Target, cyclic pyranopterin monophosphate synthase: MPDSAKLTHLNDAGQPAMVDVGAKQPTRRVARARSRVVLGPEIMALMKEGDLPTRKGPVFQTAILAGIMGAKRTSELIPLCHPLGLDNCQVTIEVDGPDAVLIECTATVTGKTGVEMEALTGASVAALTIYDMCKALSHDILIQETRLVSKTGGKQDFHHAG

Starting design, a 68-residue minibinder: SKKVMSDLLHELSAEITKLSPEQDFKFLILVQESSDKLIKIQAETGGDKKLIVKVKDDFRREFRKIAQ

Predicted starting complex, target first:
Amino acid sequence: MPDSAKLTHLNDAGQPAMVDVGAKQPTRRVARARSRVVLGPEIMALMKEGDLPTRKGPVFQTAILAGIMGAKRTSELIPLCHPLGLDNCQVTIEVDGPDAVLIECTATVTGKTGVEMEALTGASVAALTIYDMCKALSHDILIQETRLVSKTGGKQDFHHAG
Amino acid sequence: SKKVMSDLLHELSAEITKLSPEQDFKFLILVQESSDKLIKIQAETGGDKKLIVKVKDDFRREFRKIAQ
């Protein structure tokens, strides 16, 4: 029976039979967020083998880890978010034009709650980590366009057109 | 160019996601140390494949110790 038929599952007194509200089954929920960091062509020219080497270590690899660590701790930063046990969190960082990189964070959970805030937090913390590791080289670093790209597995999917 | 560390991080992403805060710190150090070794291999040998495989195998082994 379709979900609208739940209202036809009234008890003999005409009351909703809340016992037939079986716990909503957990679904695989995926959210993807991105952030763009403008580093400028001078910093981008320092790249070697797809990363930026610094005294503190490779920038993009460190930001990937920081993003994952941040996503796991979203509830510590965003007061109305409750802790979630993520199944997976992946952060990628790719060159985007001559002076910028694009961060994408994909968070996955099996559960009844979406993970869009975890994806957004991961992208944001990765961006901040890039800023921190490169800030000795420029005061003009710009973090821009942090946004949700897609979410799936809840009641309604979302995909940003571009 | 080869994205050796990026590929390792993707390979292990589900397990990395499950690490505790204490394990996260140890893992960050492992990543930094392994990245330094890969940089040296590239600079000194031009990317000797046997040495790269050894770094990858050592990385996986050390990760398992951390993730216990």

The site on the target combined a helical face, with nonpolar Ile64, Leu65, Ile68 and Met69 lying between Gln61 and Lys72, a strand running from Asp87 to Thr92, and neighbouring loops. The binder's first helix spanned the helical face and the strand, while its second lay along the helical face and reached the target's loop residue Glu49. Nothing was tested experimentally; all structures and effects on binding were computed. Each variant was built on the current lead and compared with it.

The predicted effect of I16V on binding was neutral. At this position in the binder's first helix, valine rested against target Ile68 as isoleucine had, and the main chain kept its hydrogen bond to target Lys72. The smaller branched side chain apparently sufficed, although a few contacts shifted elsewhere. The starting design remained the current lead.

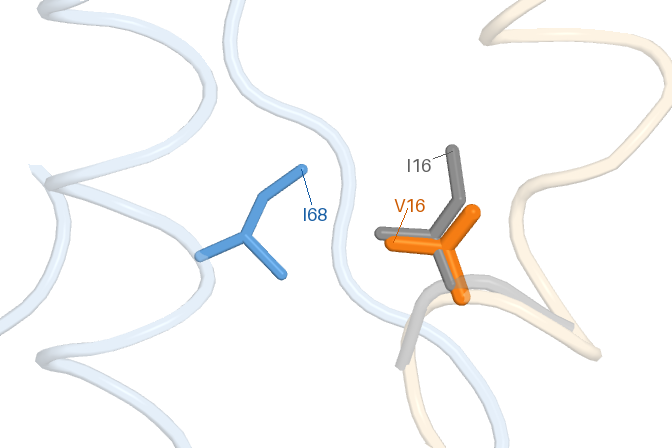
I16V beside target Ile68, with the old side chain in gray, the new one in orange and the target in blue. The close-ups each come from a single predicted structure, whose polar contacts are dashed; the text goes by what most predictions agree on, which may be fewer bonds.

Together, M5W and L28E lowered the predicted affinity and were discarded. Tryptophan in the first helix lay against target Gln61, as methionine had. In the second helix, glutamate exchanged leucine's packing on target Leu65 for a salt bridge with target Arg73. The bulky ring or a carboxylate near the nonpolar face may have been unfavorable, but the two effects could not be separated.

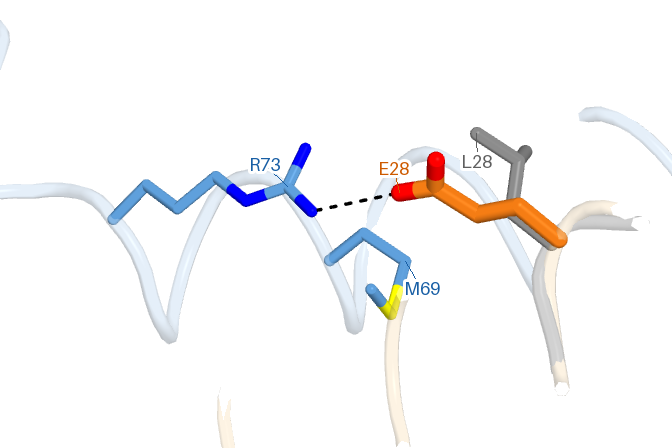
L28E with target Met69 and Arg73, the old binder superimposed on the new pose.

With D24F, the design ranked far below the current lead in predicted binding and was dropped. Binder Asp24, in the second helix, had touched target Met69 and formed a salt bridge with target Lys72. The variant could not be placed reliably on the target, so its contacts were unknown. Phenylalanine has no charge to pair with lysine, and losing that pairing while adding bulk was a plausible cause.

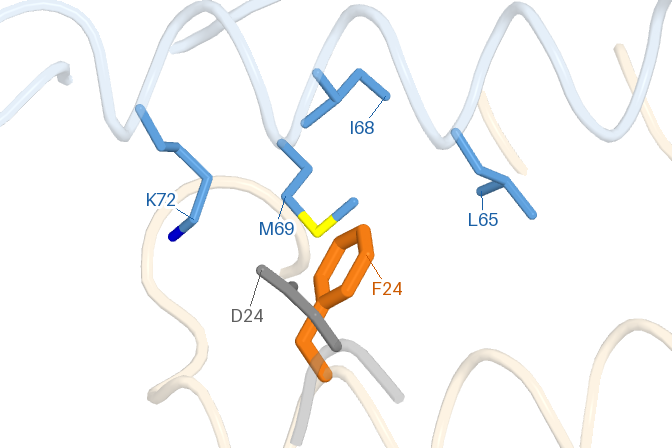
D24F with target Leu65, Ile68, Met69 and Lys72.

S13T was expected to weaken binding and was not kept. Binder Ser13, in the first helix, had hydrogen-bonded to Asn88 and Gln90 of the target strand. Threonine touched both, along with target Cys89, but made neither bond. Its extra methyl group may have kept the hydroxyl from turning toward these partners.

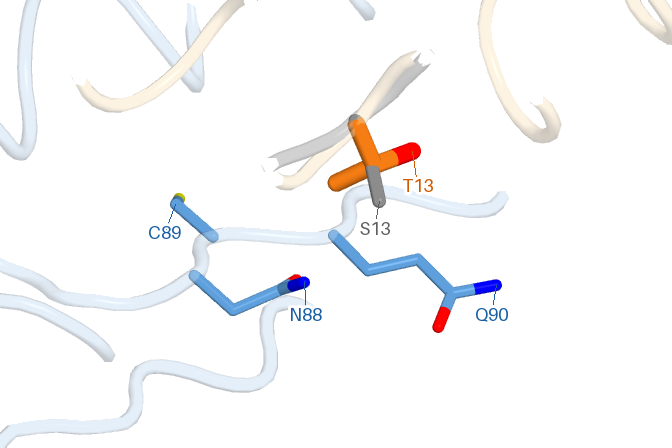
S13T against target Asn88, Cys89 and Gln90.

The computed effect of Q42K on binding was neutral, and the current lead stood. Glutamine in the second helix had leaned on target Glu49, and lysine turned that contact into a salt bridge. Ion pairs often gain little once the cost of shedding water is paid, which may have applied here.

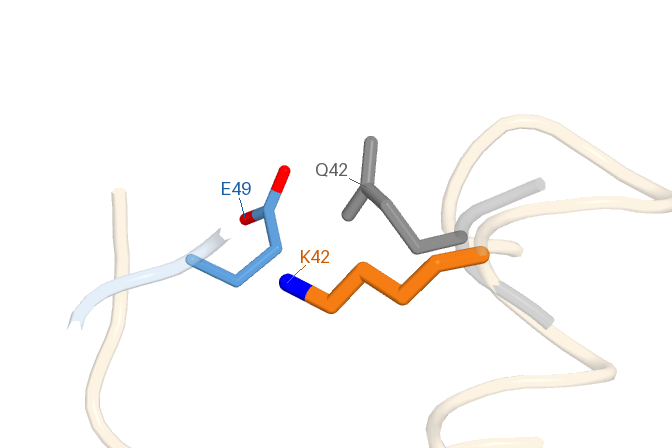
Q42K next to target Glu49.

Q32H raised the predicted affinity, and this variant became the current lead. Binder Gln32, in the second helix, had only grazed target Lys56, whereas histidine packed against target Pro58 and hydrogen-bonded to target Thr62. The imidazole probably suited this spot because it offered both a flat surface for the proline and a nitrogen for the hydroxyl.

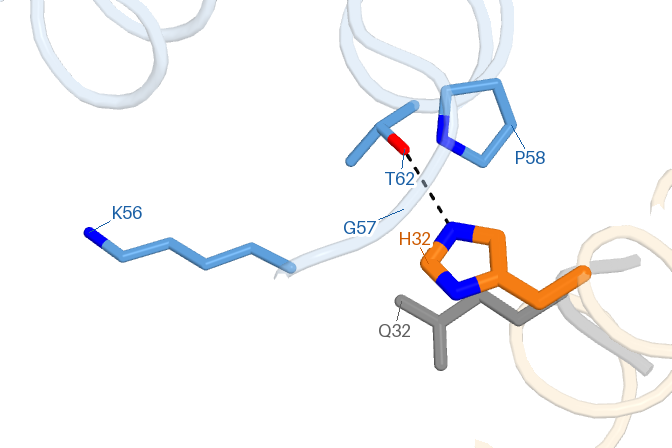
Q32H with target Lys56, Gly57, Pro58 and Thr62.

With T17H, predicted binding fell far below that of the current lead, and threonine was retained. Binder Thr17, in the first helix, had nestled against target Leu86, Asp87 and Asn88 and hydrogen-bonded to the main chain of target Cys89. No dependable bound arrangement emerged for the variant. Histidine was probably too large for a position so close to the strand.

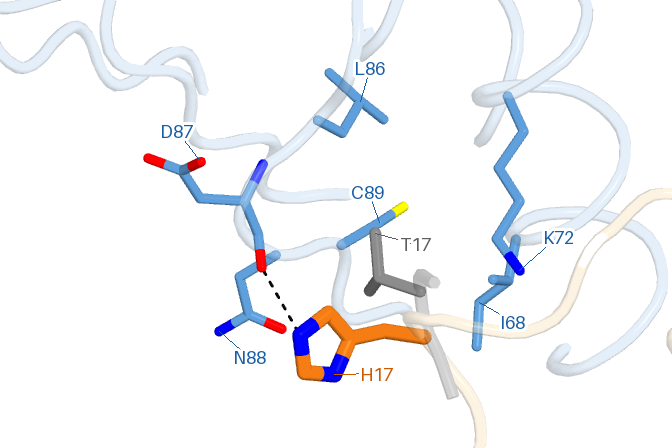
T17H among target Ile68, Lys72 and Leu86 through Cys89.

S6I was predicted to strengthen binding and was carried forward. Serine, early in the first helix, had made no lasting contact with the target, while isoleucine reached target Phe60 and Ile64. Nearby, binder Leu9 gained packing on target Gln61 and Ile64. Covering more of the nonpolar helical face was the likely source of the gain.

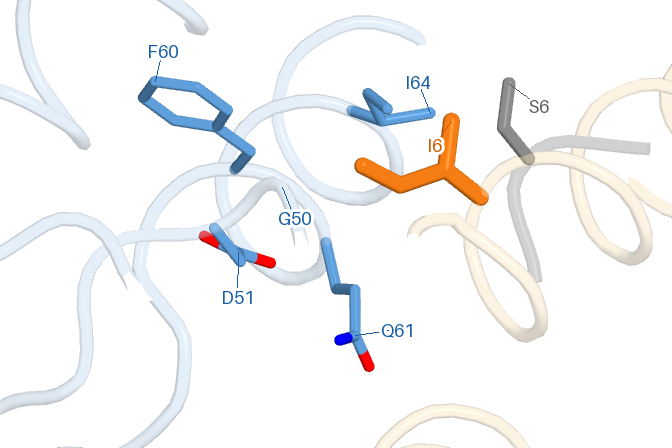
S6I with target Gly50, Asp51, Phe60, Gln61 and Ile64.

The joint effect of F25M and F27L on modelled binding was positive, and both second-helix substitutions entered the current lead. Binder Met25 brushed target Met69, where phenylalanine had had no steady partner, and binder Leu27 took over the former ring's contact with target Leu65. These small differences did not explain the gain, and neither substitution could be credited alone.

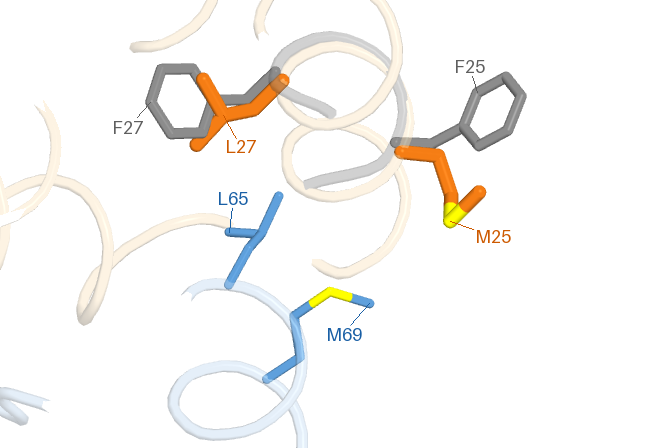
F27L and F25M with target Leu65 and Met69.

A14Q left the predicted affinity about the same and was not adopted. At this first-helix position, both residues touched target Asn88 and hydrogen-bonded to it through their own main chain. The longer side chain found no additional partner.

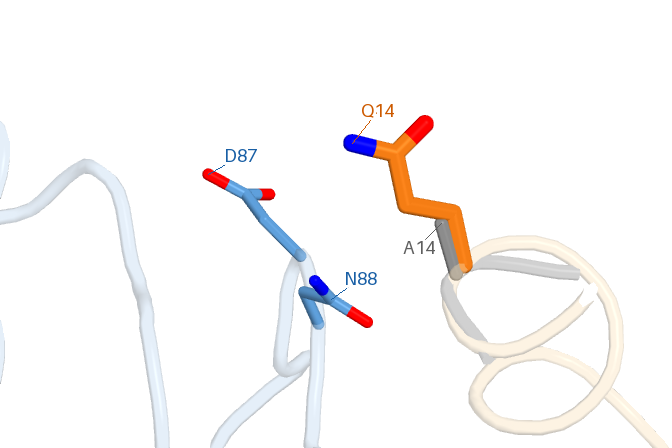
A14Q beside target Asp87 and Asn88.

With M5Q, the design ranked alongside the current lead in predicted binding, so methionine stayed. Glutamine lay against target Gln61, as methionine and tryptophan had, suggesting that this contact did not require a particular side-chain chemistry.

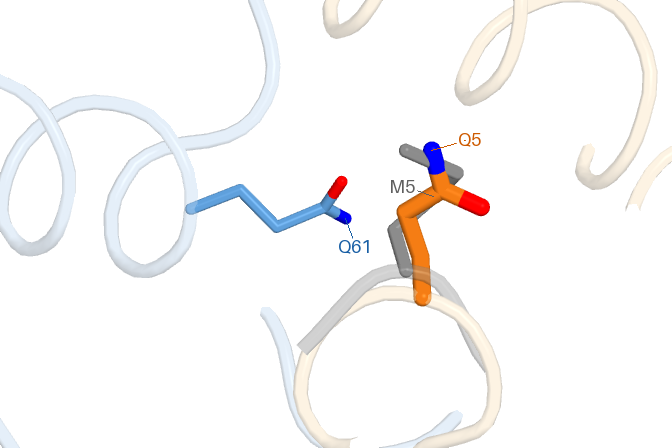
M5Q against target Gln61.

Q42N was expected to leave binding essentially unchanged and was set aside. Asparagine, one methylene shorter than glutamine, still reached target Glu49, so the extra length appeared unnecessary.

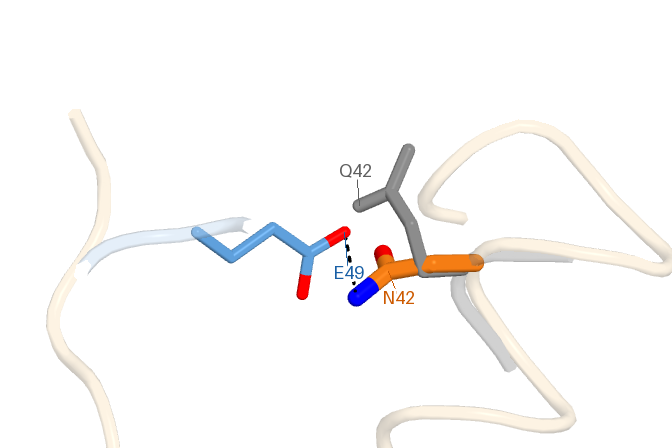
Q42N beside target Glu49.

The modelled effect of I6F on binding was neutral, and isoleucine was kept. In the current lead, binder Ile6 rested on target Ile64; the ring also reached target Gly50, Asp51, Phe60 and Gln61. However, binder His10 lost its main-chain hydrogen bond to target Gln90, and binder Lys18 its salt bridge with target Asp87. Losses along the strand may have offset the broader packing.

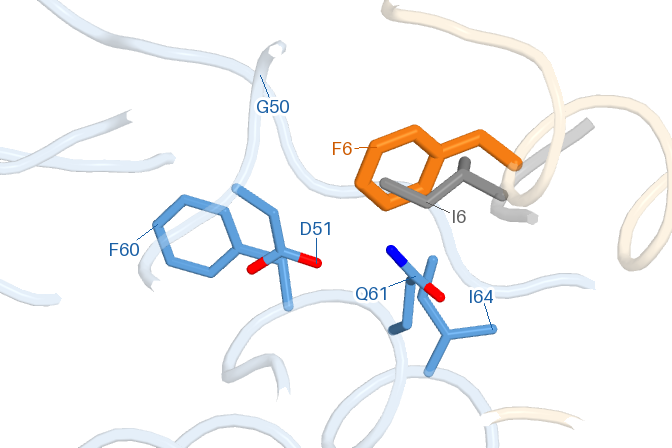
I6F among target Gly50, Asp51, Phe60, Gln61 and Ile64.

K3R and L28R together kept the predicted affinity about level, and neither was retained. In the binder's N-terminal loop, Arg3 preserved lysine's salt bridge with target Glu94, touched target Gly50 and hydrogen-bonded to the main chain of target Ile93. Binder Arg28 lay against target Met69, whereas leucine had met target Leu65, and binder Lys18 lost its polar links to target Leu86 and Asp87. Gains and losses may have cancelled, or both substitutions may have mattered little.

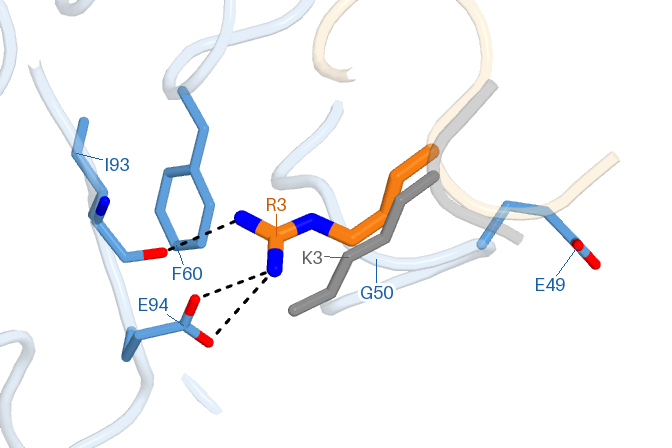
K3R with target Glu49, Gly50, Phe60, Ile93 and Glu94.

With L19Y, the design was predicted to bind about as well as the current lead, which it did not replace. This residue, in the loop between the binder's first two helices, hydrogen-bonded to target Lys72 through its main chain, and tyrosine left that bond intact.

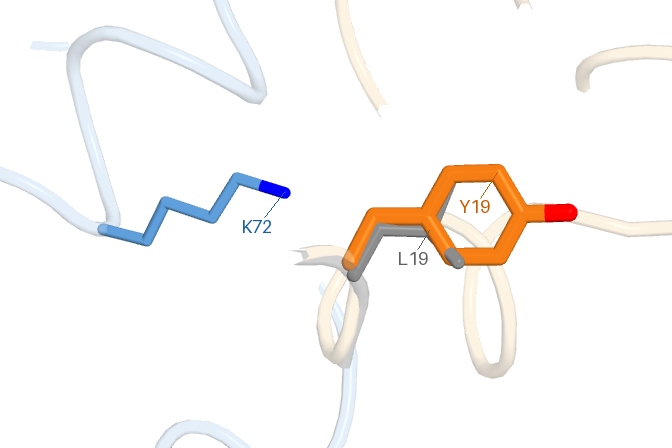
L19Y near target Lys72.

K3N was expected to strengthen binding and joined the current lead. Asparagine gave up lysine's salt bridge with target Glu94, but settled against target Gly50 and hydrogen-bonded to target Gln61 and the main chain of target Glu49. A short amide, able to both donate and accept hydrogen bonds, plausibly secured this end of the binder better than a long, flexible cation.

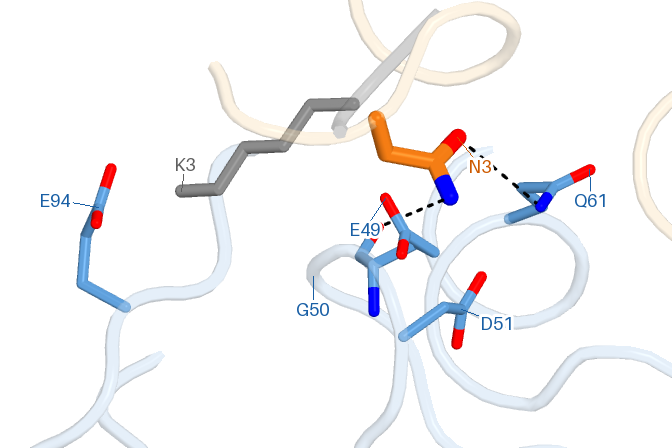
K3N with target Glu49, Gly50, Asp51, Gln61 and Glu94.

The combined effect of H10N and Q42Y on predicted binding was neutral, and the pair was not kept. Binder His10, in the first helix, had hydrogen-bonded to the main chain of target Val91 and, through its own main chain, to target Gln90; asparagine only skimmed both. Binder Tyr42 maintained the contact with target Glu49. Elsewhere, target Arg73 gained packing from binder Pro21 and a salt bridge from binder Asp24, which may have compensated.

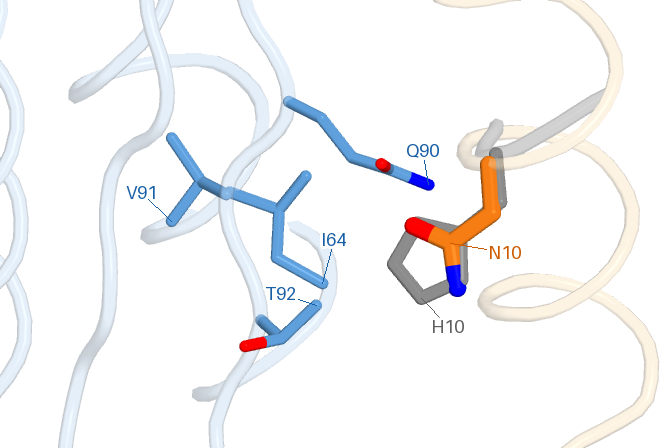
H10N with target Ile64, Gln90, Val91 and Thr92.

H10T left the computed affinity roughly unchanged, and histidine remained. Threonine lost the same hydrogen bonds and made only glancing contact with target Gln90, while the same contacts to target Arg73 appeared. The bonds made by binder His10 therefore seemed dispensable or replaceable.

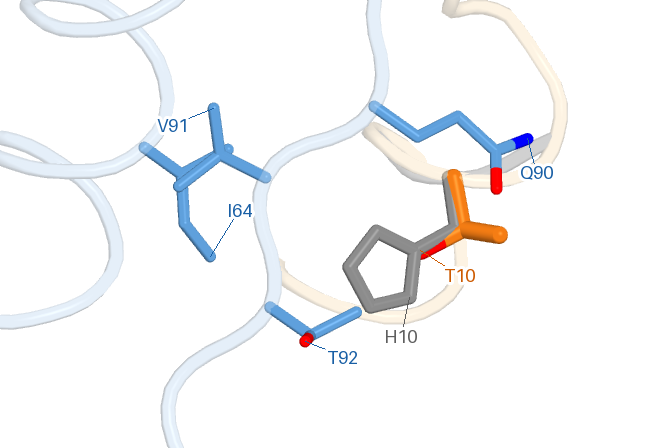
H10T with target Ile64, Gln90, Val91 and Thr92.

The best design overall carried K3N, S6I, F25M, F27L and Q32H. It ranked far above the starting design in predicted binding, and its interface was modelled with confidence.

Final design: SKNVMIDLLHELSAEITKLSPEQDMKLLILVHESSDKLIKIQAETGGDKKLIVKVKDDFRREFRKIAQ

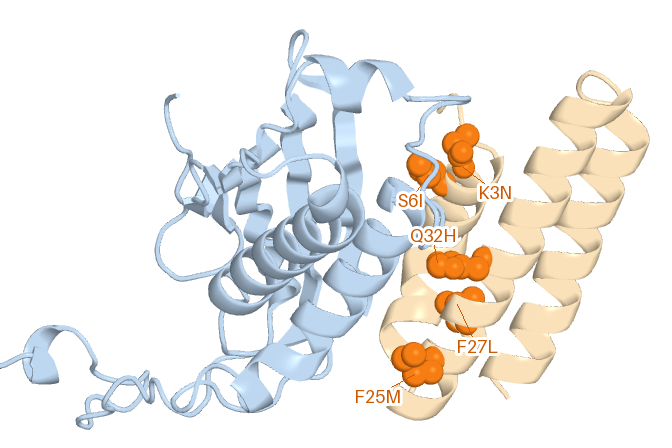
The whole final complex, with the target in pale blue, the binder in pale orange and side chains that differ from the start as orange spheres.

Taken together, the predictions favored a binder that covered the target's helical face with nonpolar side chains and surrounded them with closely fitted polar contacts. Binder Ile6, Leu9, Ile16, Leu27, Leu28 and Val31 formed the cover over target Ile64, Leu65 and Ile68; phenylalanine served about equally at position 6, as did valine at 16. Leu27 was favored in combination with Met25. Along the target strand, the small hydroxyl residues at binder Ser13 and Thr17 were preferred, and binder Asp24 supplied a negative charge for target Lys72. Near the target's loops, the favored groups were a short amide at binder position 3 and a hydrogen-bonding ring at 32.

Binder positions 10, 14, 19 and 42 tolerated the alternatives tried without predicted benefit, and position 5 accepted glutamine. The predictions argued most strongly against histidine at 17 and phenylalanine at 24, and also against threonine at 13 and the pairing of tryptophan at 5 with glutamate at 28.